Scientist: The target is a velvet domain-containing protein from Stachybotrys: MPSASIVRQPPHRAPLNAPMSPQPSVELRVRNSQANAYYFCMAVLVDVHGQVIDKGLAGDNMPGGVAGRRSGNRTPITFEFVDLEVGVVCHCAIRIDIYLMDQTGSNLVAQVTTRDIEVCNN

The starting nanobody, numbered sequentially, is: EVQLVESGGGLVQPGGSLRLSCAASGVTFDNSIMGWFRQAPGKGREFVATHFSNRRFERTNYADSVKGRFTISRDNAGNSVYLQMNSLRAEDTAVYYCLFIVAIIGDRVRIFVYWGQGTQVTVSS

Structure prediction before any mutation:
Amino acid sequence: MPSASIVRQPPHRAPLNAPMSPQPSVELRVRNSQANAYYFCMAVLVDVHGQVIDKGLAGDNMPGGVAGRRSGNRTPITFEFVDLEVGVVCHCAIRIDIYLMDQTGSNLVAQVTTRDIEVCNN
Amino acid sequence: EVQLVESGGGLVQPGGSLRLSCAASGVTFDNSIMGWFRQAPGKGREFVATHFSNRRFERTNYADSVKGRFTISRDNAGNSVYLQMNSLRAEDTAVYYCLFIVAIIGDRVRIFVYWGQGTQVTVSS
């Protein structure tokens, strides 16, 4: 069963309409036999109740996974974000939905949420 | 509606090269993935290569079996993706399918996946 974790959290406070620093990074650890499969993810902004804030997150929110070196019976698949911005004043978090592609379509295999972010108009 | 038109398959000798093309018609999306899967006789579809792009960022991914031999590229202006296949081997024989993935965010995330009809690649002496 794959497991996902946030390996780099966004800042506690982020600017409005400018790239956050640091950008989040997510790792999915998969069995070595599944490391050649294709993974991608989708980042969305969520409020304190977990509801999607439509159009609240801009930037490179749909990266594909990059397989790293095997470690024992697992391989890390890393999803790096580079230019995420929050476009609304909010108390929120970023939810990352991770998908595995197979011949029937995409399957949601993991979902992780960052720590809370306070976004202020500066 | 999104339509995918593939071309470039054919018969080639081991060690040869082919270039596959796939054009997506329809609307332009801010975030999308284009790429290639393949299906050999009697097997399931397997991942070959993908290219993610938006206005500022792009990223490629390759299956281990094709790294160093295949190169994916994408024409932003035409919504086209290409697969340059070099140093072809018998095990590369398959139907190659173009893939287009679009994510739309509203009150929830919706993922749409589109496949082409496939183009045959045969690597044989």

All structures and outcomes here are computed predictions, with no lab measurement.

Is the nanobody variant with Asn31 to Asp and Asp107 to Gly a predicted improvement over the start?

Colleague: No, it's on par, so the start remains the incumbent. Before and after, position 31 in CDR1 only grazes target Asn61 and Met62, and position 107 in CDR3 grazes target Val52. Charge may matter little at such marginal contacts.

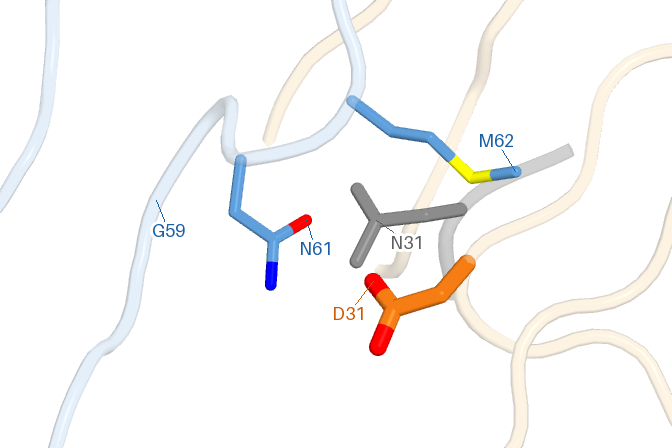
Asn31 to Asp near target Gly59, Asn61 and Met62, with the old side chain gray, the new orange and target residues blue. In every panel, a dashed line is a polar contact in that particular model; the discussion ignores those that don't recur across predictions.

Scientist: What should Asn31 to Asp, Leu99 to Phe and Ile111 to Trp do to target engagement?

Colleague: Probably weaken it greatly. In CDR3, Phe99 still meets target Met101, while Trp111 adds target Met42 and Met62 to Phe40 and Tyr99. However, binder Ala103 loses both those methionines, and binder Asn54 loses its hydrogen bond to target Gly59. The larger rings may displace their neighbours.

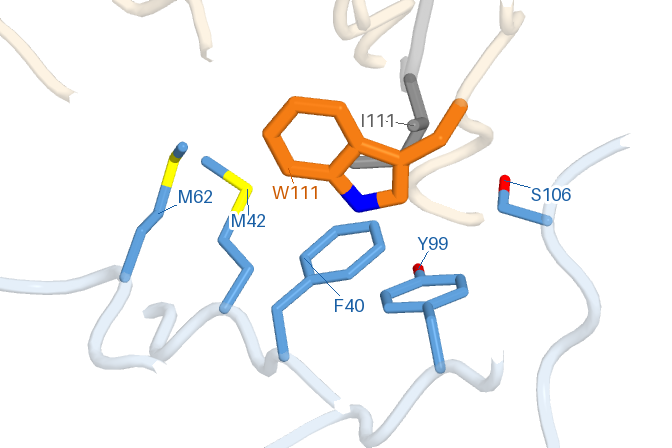
Ile111 to Trp among target Phe40, Met42, Met62 and Tyr99.

Scientist: Do Phe57 to Tyr and Val113 to Ile tighten or loosen the modelled complex?

Colleague: Neither, so the incumbent stays. The CDR2 ring at 57 trades target Asp60 and Val82 for Gly59 and Asp83. In CDR3, Ile113 keeps target Met101 and adds Gly105 and Ser106, without evident benefit.

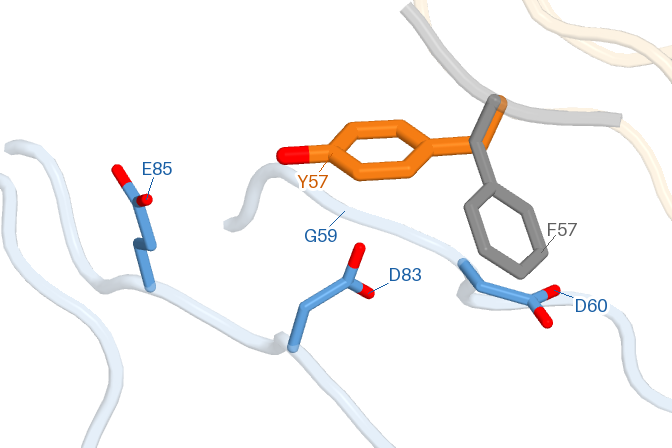
Phe57 to Tyr near target Gly59, Asp60 and Asp83, with the old binder overlaid on the new pose.

Scientist: Is predicted binding enhanced by Gly106 to Leu, Asp107 to Gly and Val113 to Thr?

Colleague: Yes, and this becomes the incumbent. Thr113, valine-sized but carrying a hydroxyl, rests against target Met101 and Gly105 and hydrogen-bonds to Ser106. The backbone of Gly107 bonds to target Asp54, perhaps helped by removing a like charge, while Leu106 only brushes that aspartate. Binder Ile101 loses contact with target Met101. No substitution can be credited alone.

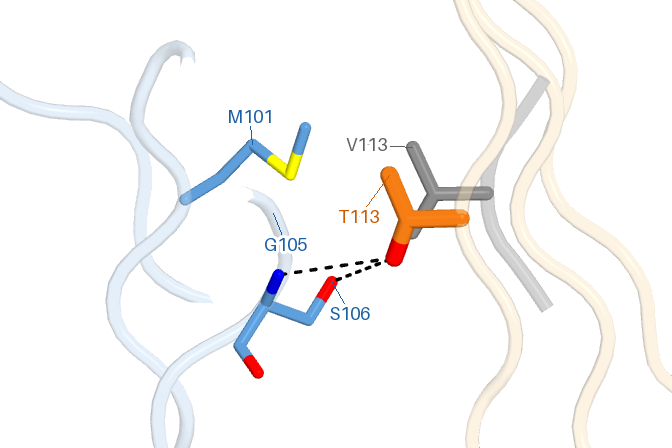
Val113 to Thr beside target Met101, Gly105 and Ser106.

Scientist: Are Thr50 to Met, Phe57 to Met and Val109 to Thr expected to improve on that?

Colleague: No, they're a step backward. Met50 in CDR2 still touches target Tyr38 but loses threonine's hydrogen bond to it. Polar Thr109 in CDR3 gives up valine's close packing against target Met42 and Val44. Either loss could outweigh Met57 reaching target Val82.

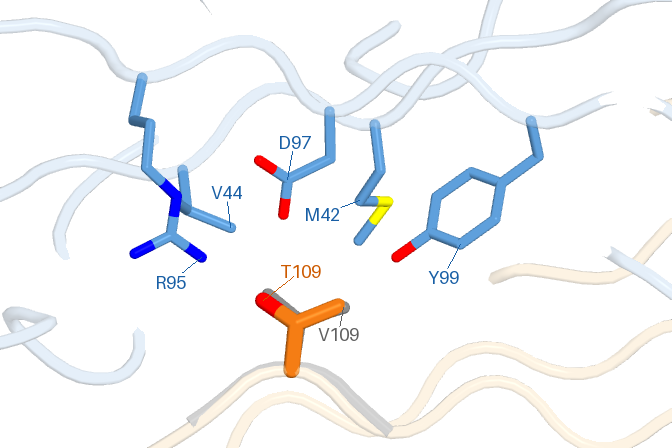
Val109 to Thr near target Met42, Val44, Arg95, Asp97 and Tyr99.

Scientist: Predict the consequence of Leu99 to Ile and Ile105 to Val.

Colleague: Probably stronger engagement, and both are carried forward. Ile99 lies against target Met101 as leucine did, while Val105 in CDR3 keeps target Val44 and lets go of Met42. These contacts don't explain the gain.

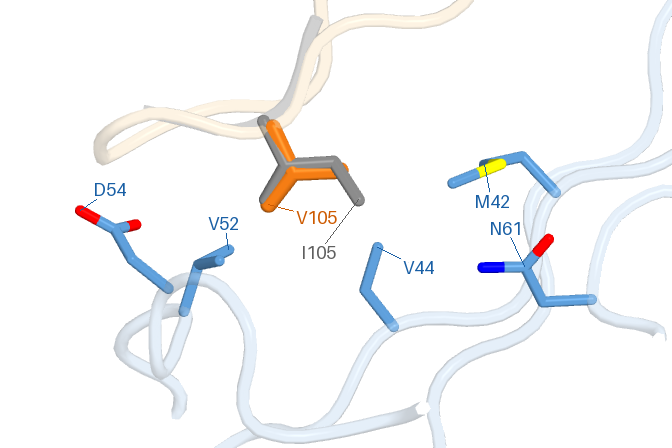
Ile105 to Val near target Met42 and Val44.

Scientist: In the model, do Ser32 to Thr and Arg55 to Asp tighten or loosen the complex?

Colleague: They tighten it, and both join the incumbent. Ser32 in CDR1 only skimmed target Met62, and Thr32 has no lasting contact. Neither does either residue at 55 in CDR2. An indirect effect on loop shape is possible, but the contacts offer no explanation.

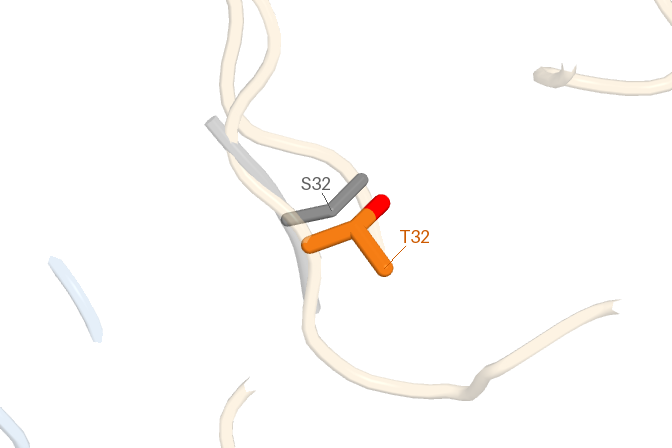
Ser32 to Thr, with no target residue close enough to draw.

Scientist: Would Ile101 to Phe with Thr113 to Ser enhance computed binding?

Colleague: No, it's greatly diminished. Phe101 in CDR3 keeps isoleucine's partners, target Phe40 and Met101. Ser113 loses the packing against target Met101 and Gly105 and both hydrogen bonds to Ser106. Threonine's methyl group may hold its hydroxyl in place, though the bulkier ring at 101 could also be responsible.

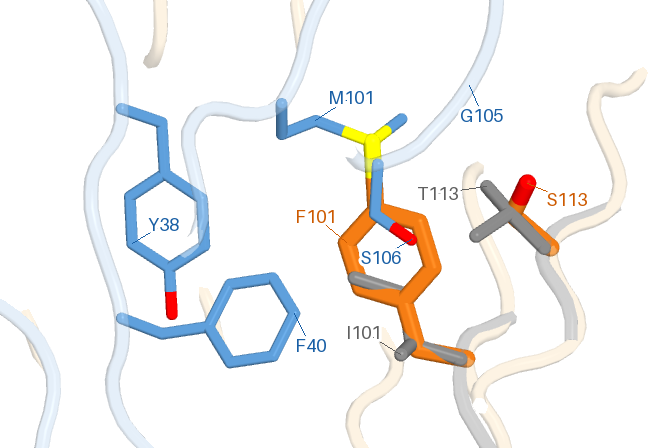
Ile101 to Phe and Thr113 to Ser near target Phe40, Met101, Gly105 and Ser106.

Scientist: Is the variant with Phe57 to Tyr, Val105 to Trp and Leu106 to His a predicted improvement?

Colleague: No, it's a large step backward. Tyr57 keeps target Asp60 and Val82 but loses Gly59 and Asp83. Trp105 meets target Met42 instead of Val44, and position 106 still only grazes target Asp54. Since Tyr57 appeared in a neutral variant earlier, tryptophan's bulk is a plausible cause.

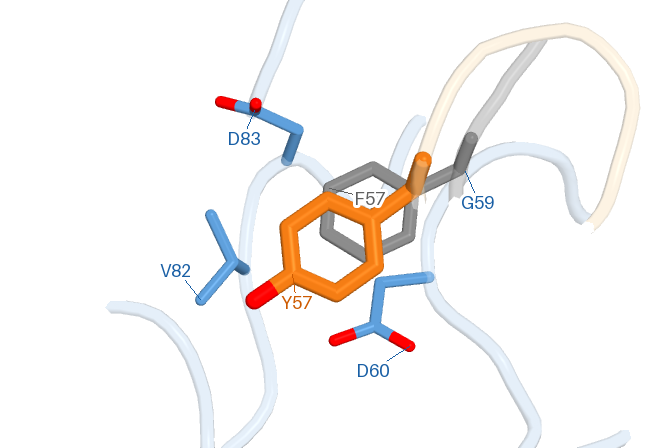
Phe57 to Tyr beside target Gly59, Asp60, Val82 and Asp83.

Scientist: What is the likely effect of Val102 to Leu and Gly107 to Pro on engagement?

Colleague: Probably weaker engagement. Position 102 in CDR3 has no stable target contact either way. Pro107 loses the backbone hydrogen bond to target Asp54, plausibly because proline lacks an amide hydrogen and restricts the loop. Binder Leu106 settles against target Val52 and Asp54 without making up the difference.

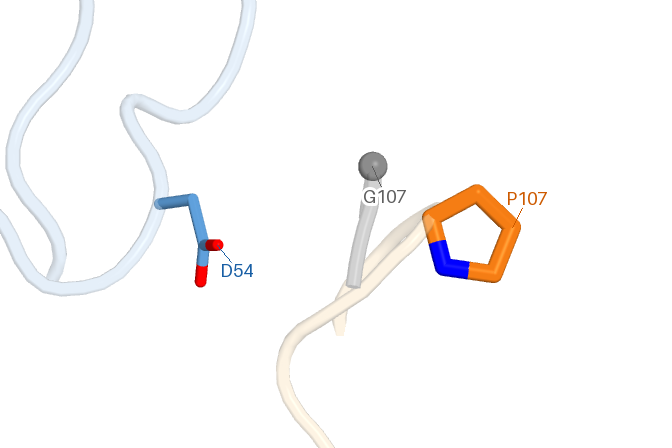
Gly107 to Pro beside target Asp54.

Scientist: Is the modelled complex tighter or looser with Ile33 to Val, Phe57 to Tyr and Val109 to Ala?

Colleague: Looser. Shortening Ile33 in CDR1 removes its packing against target Phe40 and Met62, and Ala109 meets target Met42 in place of Val44. Tyr57 gains a hydrogen bond to target Asp83 but loses Val82. Trimming two hydrophobic side chains may cost more than that bond returns.

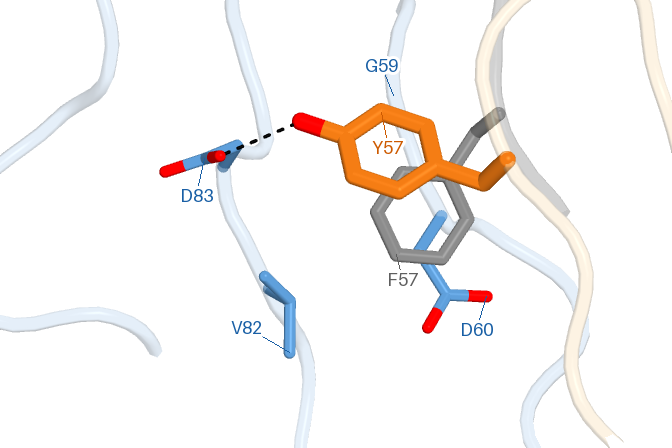
Phe57 to Tyr among target Gly59, Asp60, Val82 and Asp83.

Scientist: Do Leu106 to Tyr and Ile111 to Phe enhance predicted binding?

Colleague: No, it falls sharply. Position 106 stays at the fringe of target Asp54. Phe111 adds target Phe40 and Ser106 to Tyr99, but binder Ile101 loses target Phe40, and binder Phe57 loses target Gly59 and Asp83. As with tryptophan, a ring at 111 seems to gain contacts at other residues' expense.

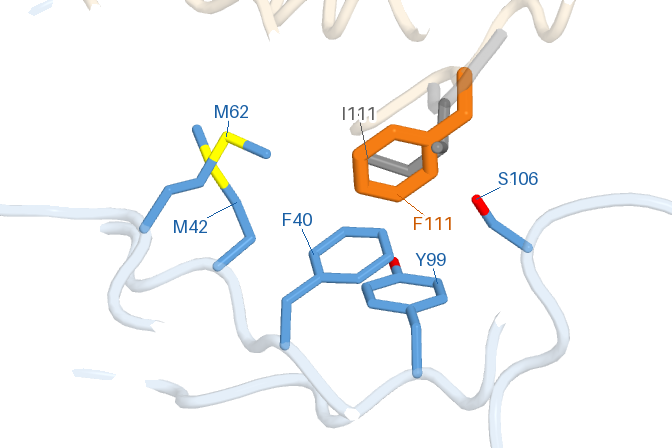
Ile111 to Phe near target Phe40, Tyr99 and Ser106.

Scientist: Would Thr50 to Gln, Asn54 to Lys and Ile111 to Thr improve on the incumbent?

Colleague: No, the prediction is far worse. Gln50 keeps a hydrogen bond to target Tyr38 but loses the packing. Lys54 in CDR2 bonds to the target backbone at Leu57 instead of Gly59, and binder Phe57 leaves target Asp60 and Val82, suggesting that the loop shifts. Thr111 still meets target Tyr99, though it offers less nonpolar surface.

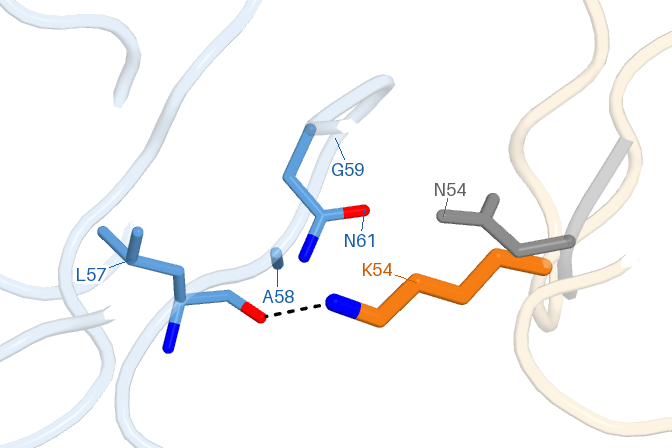
Asn54 to Lys near target Leu57, Ala58 and Gly59.

Scientist: Predict how Ala103 to Met and Leu106 to Ser affect engagement.

Colleague: They probably weaken it. Met103 in CDR3 touches the same target residues as alanine, Met42 and Met62, and serine at binder position 106 skims target Asp54 as leucine did. Alanine may already fill the available space, but the contacts don't settle the cause.

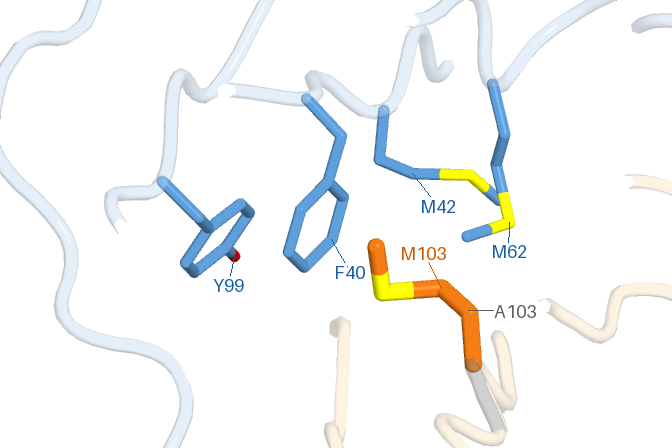
Ala103 to Met near target Met42 and Met62.

Scientist: Do Ile99 to Leu and Leu106 to Gly tighten or loosen the computed complex?

Colleague: These reversions loosen it. Leu99 still touches target Met101, and Gly106 is peripheral, but binder Ile101 loses target Met101, binder Phe57 loses target Gly59, and binder Gly107 loses its bond to target Asp54. The incumbent's Ile99 and Leu106 may therefore help position their neighbours.

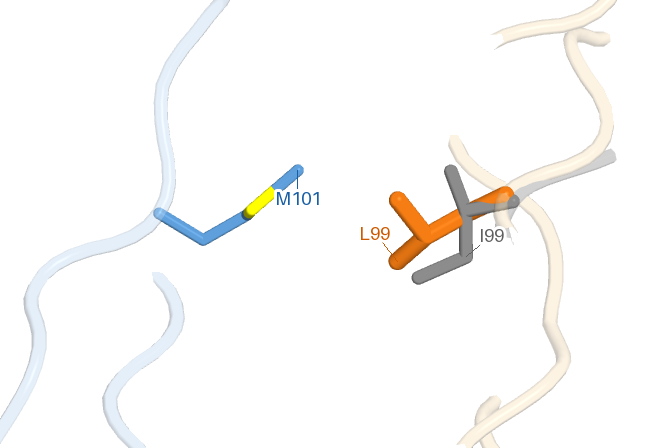
Ile99 to Leu beside target Met101.

Scientist: Is expected binding enhanced by Asn54 to Gln, Ile101 to Val and Ala103 to Asn?

Colleague: No, it's much diminished. The longer Gln54 loses the hydrogen bond to target Gly59, and the shorter Val101 keeps target Phe40 but loses Met101. Asn103 keeps alanine's partners, placing a polar amide against target Met42 and Met62. Binder Ile33 and Phe57 also lose contacts, so several faults may combine.

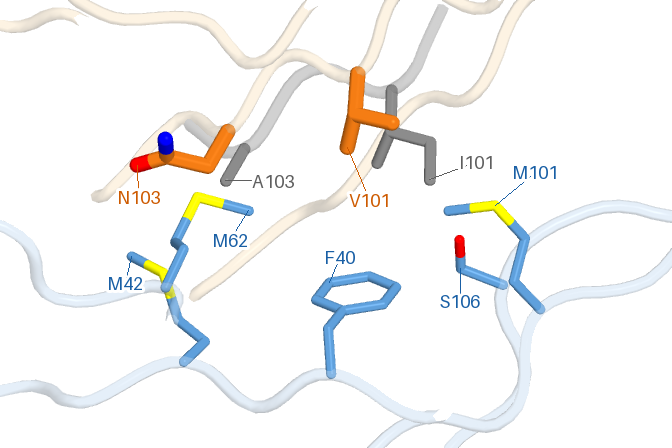
Ile101 to Val and Ala103 to Asn near target Phe40, Met42, Met62 and Met101.

Scientist: Which design is best overall?

Colleague: The incumbent carrying Ser32 to Thr, Arg55 to Asp, Leu99 to Ile, Ile105 to Val, Gly106 to Leu, Asp107 to Gly and Val113 to Thr. It is predicted to bind far better than the start, with a confidently modelled interface: EVQLVESGGGLVQPGGSLRLSCAASGVTFDNTIMGWFRQAPGKGREFVATHFSNDRFERTNYADSVKGRFTISRDNAGNSVYLQMNSLRAEDTAVYYCIFIVAIVLGRVRIFTYWGQGTQVTVSS

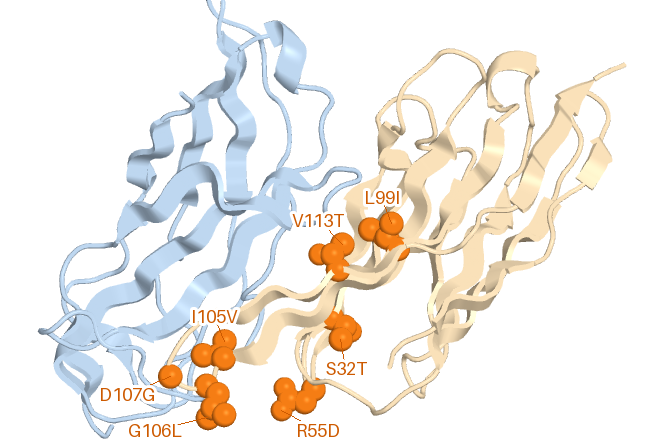
The final complex, with the target pale blue, the binder pale orange and side chains that differ from the start as orange spheres.

Scientist: What does this target want from a binder?

Colleague: The predictions favor compact hydrophobic side chains over the target's strands and nearby Met62. Binder Ile33, Ile99, Ile101 and Ala103 cover target Phe40, Met42, Met62 and Met101. Binder Val105 and Val109 meet target Val44, and binder Ile111 meets target Tyr99. The nanobody's framework aromatics Phe37, Phe47 and Trp115 extend that cover around target Tyr38 and Met101.

Around this core, they favor short hydrogen-bonding groups: binder Thr50 with target Tyr38, binder Asn54 with the target's Gly59 backbone, binder Thr113 with target Ser106, and the binder's Gly107 backbone with target Asp54. In CDR2, Phe57 lies against the target's loops, while Arg56 and Arg59 form salt bridges with target Glu85 and Asp60, respectively.

They disfavor aromatics at binder positions 99, 101, 105 and 111, larger residues at 50, 54 and 103, proline at 107, and trimming 33, 109 or 113. Because substitutions always come in groups here, each of those cautions remains an inference.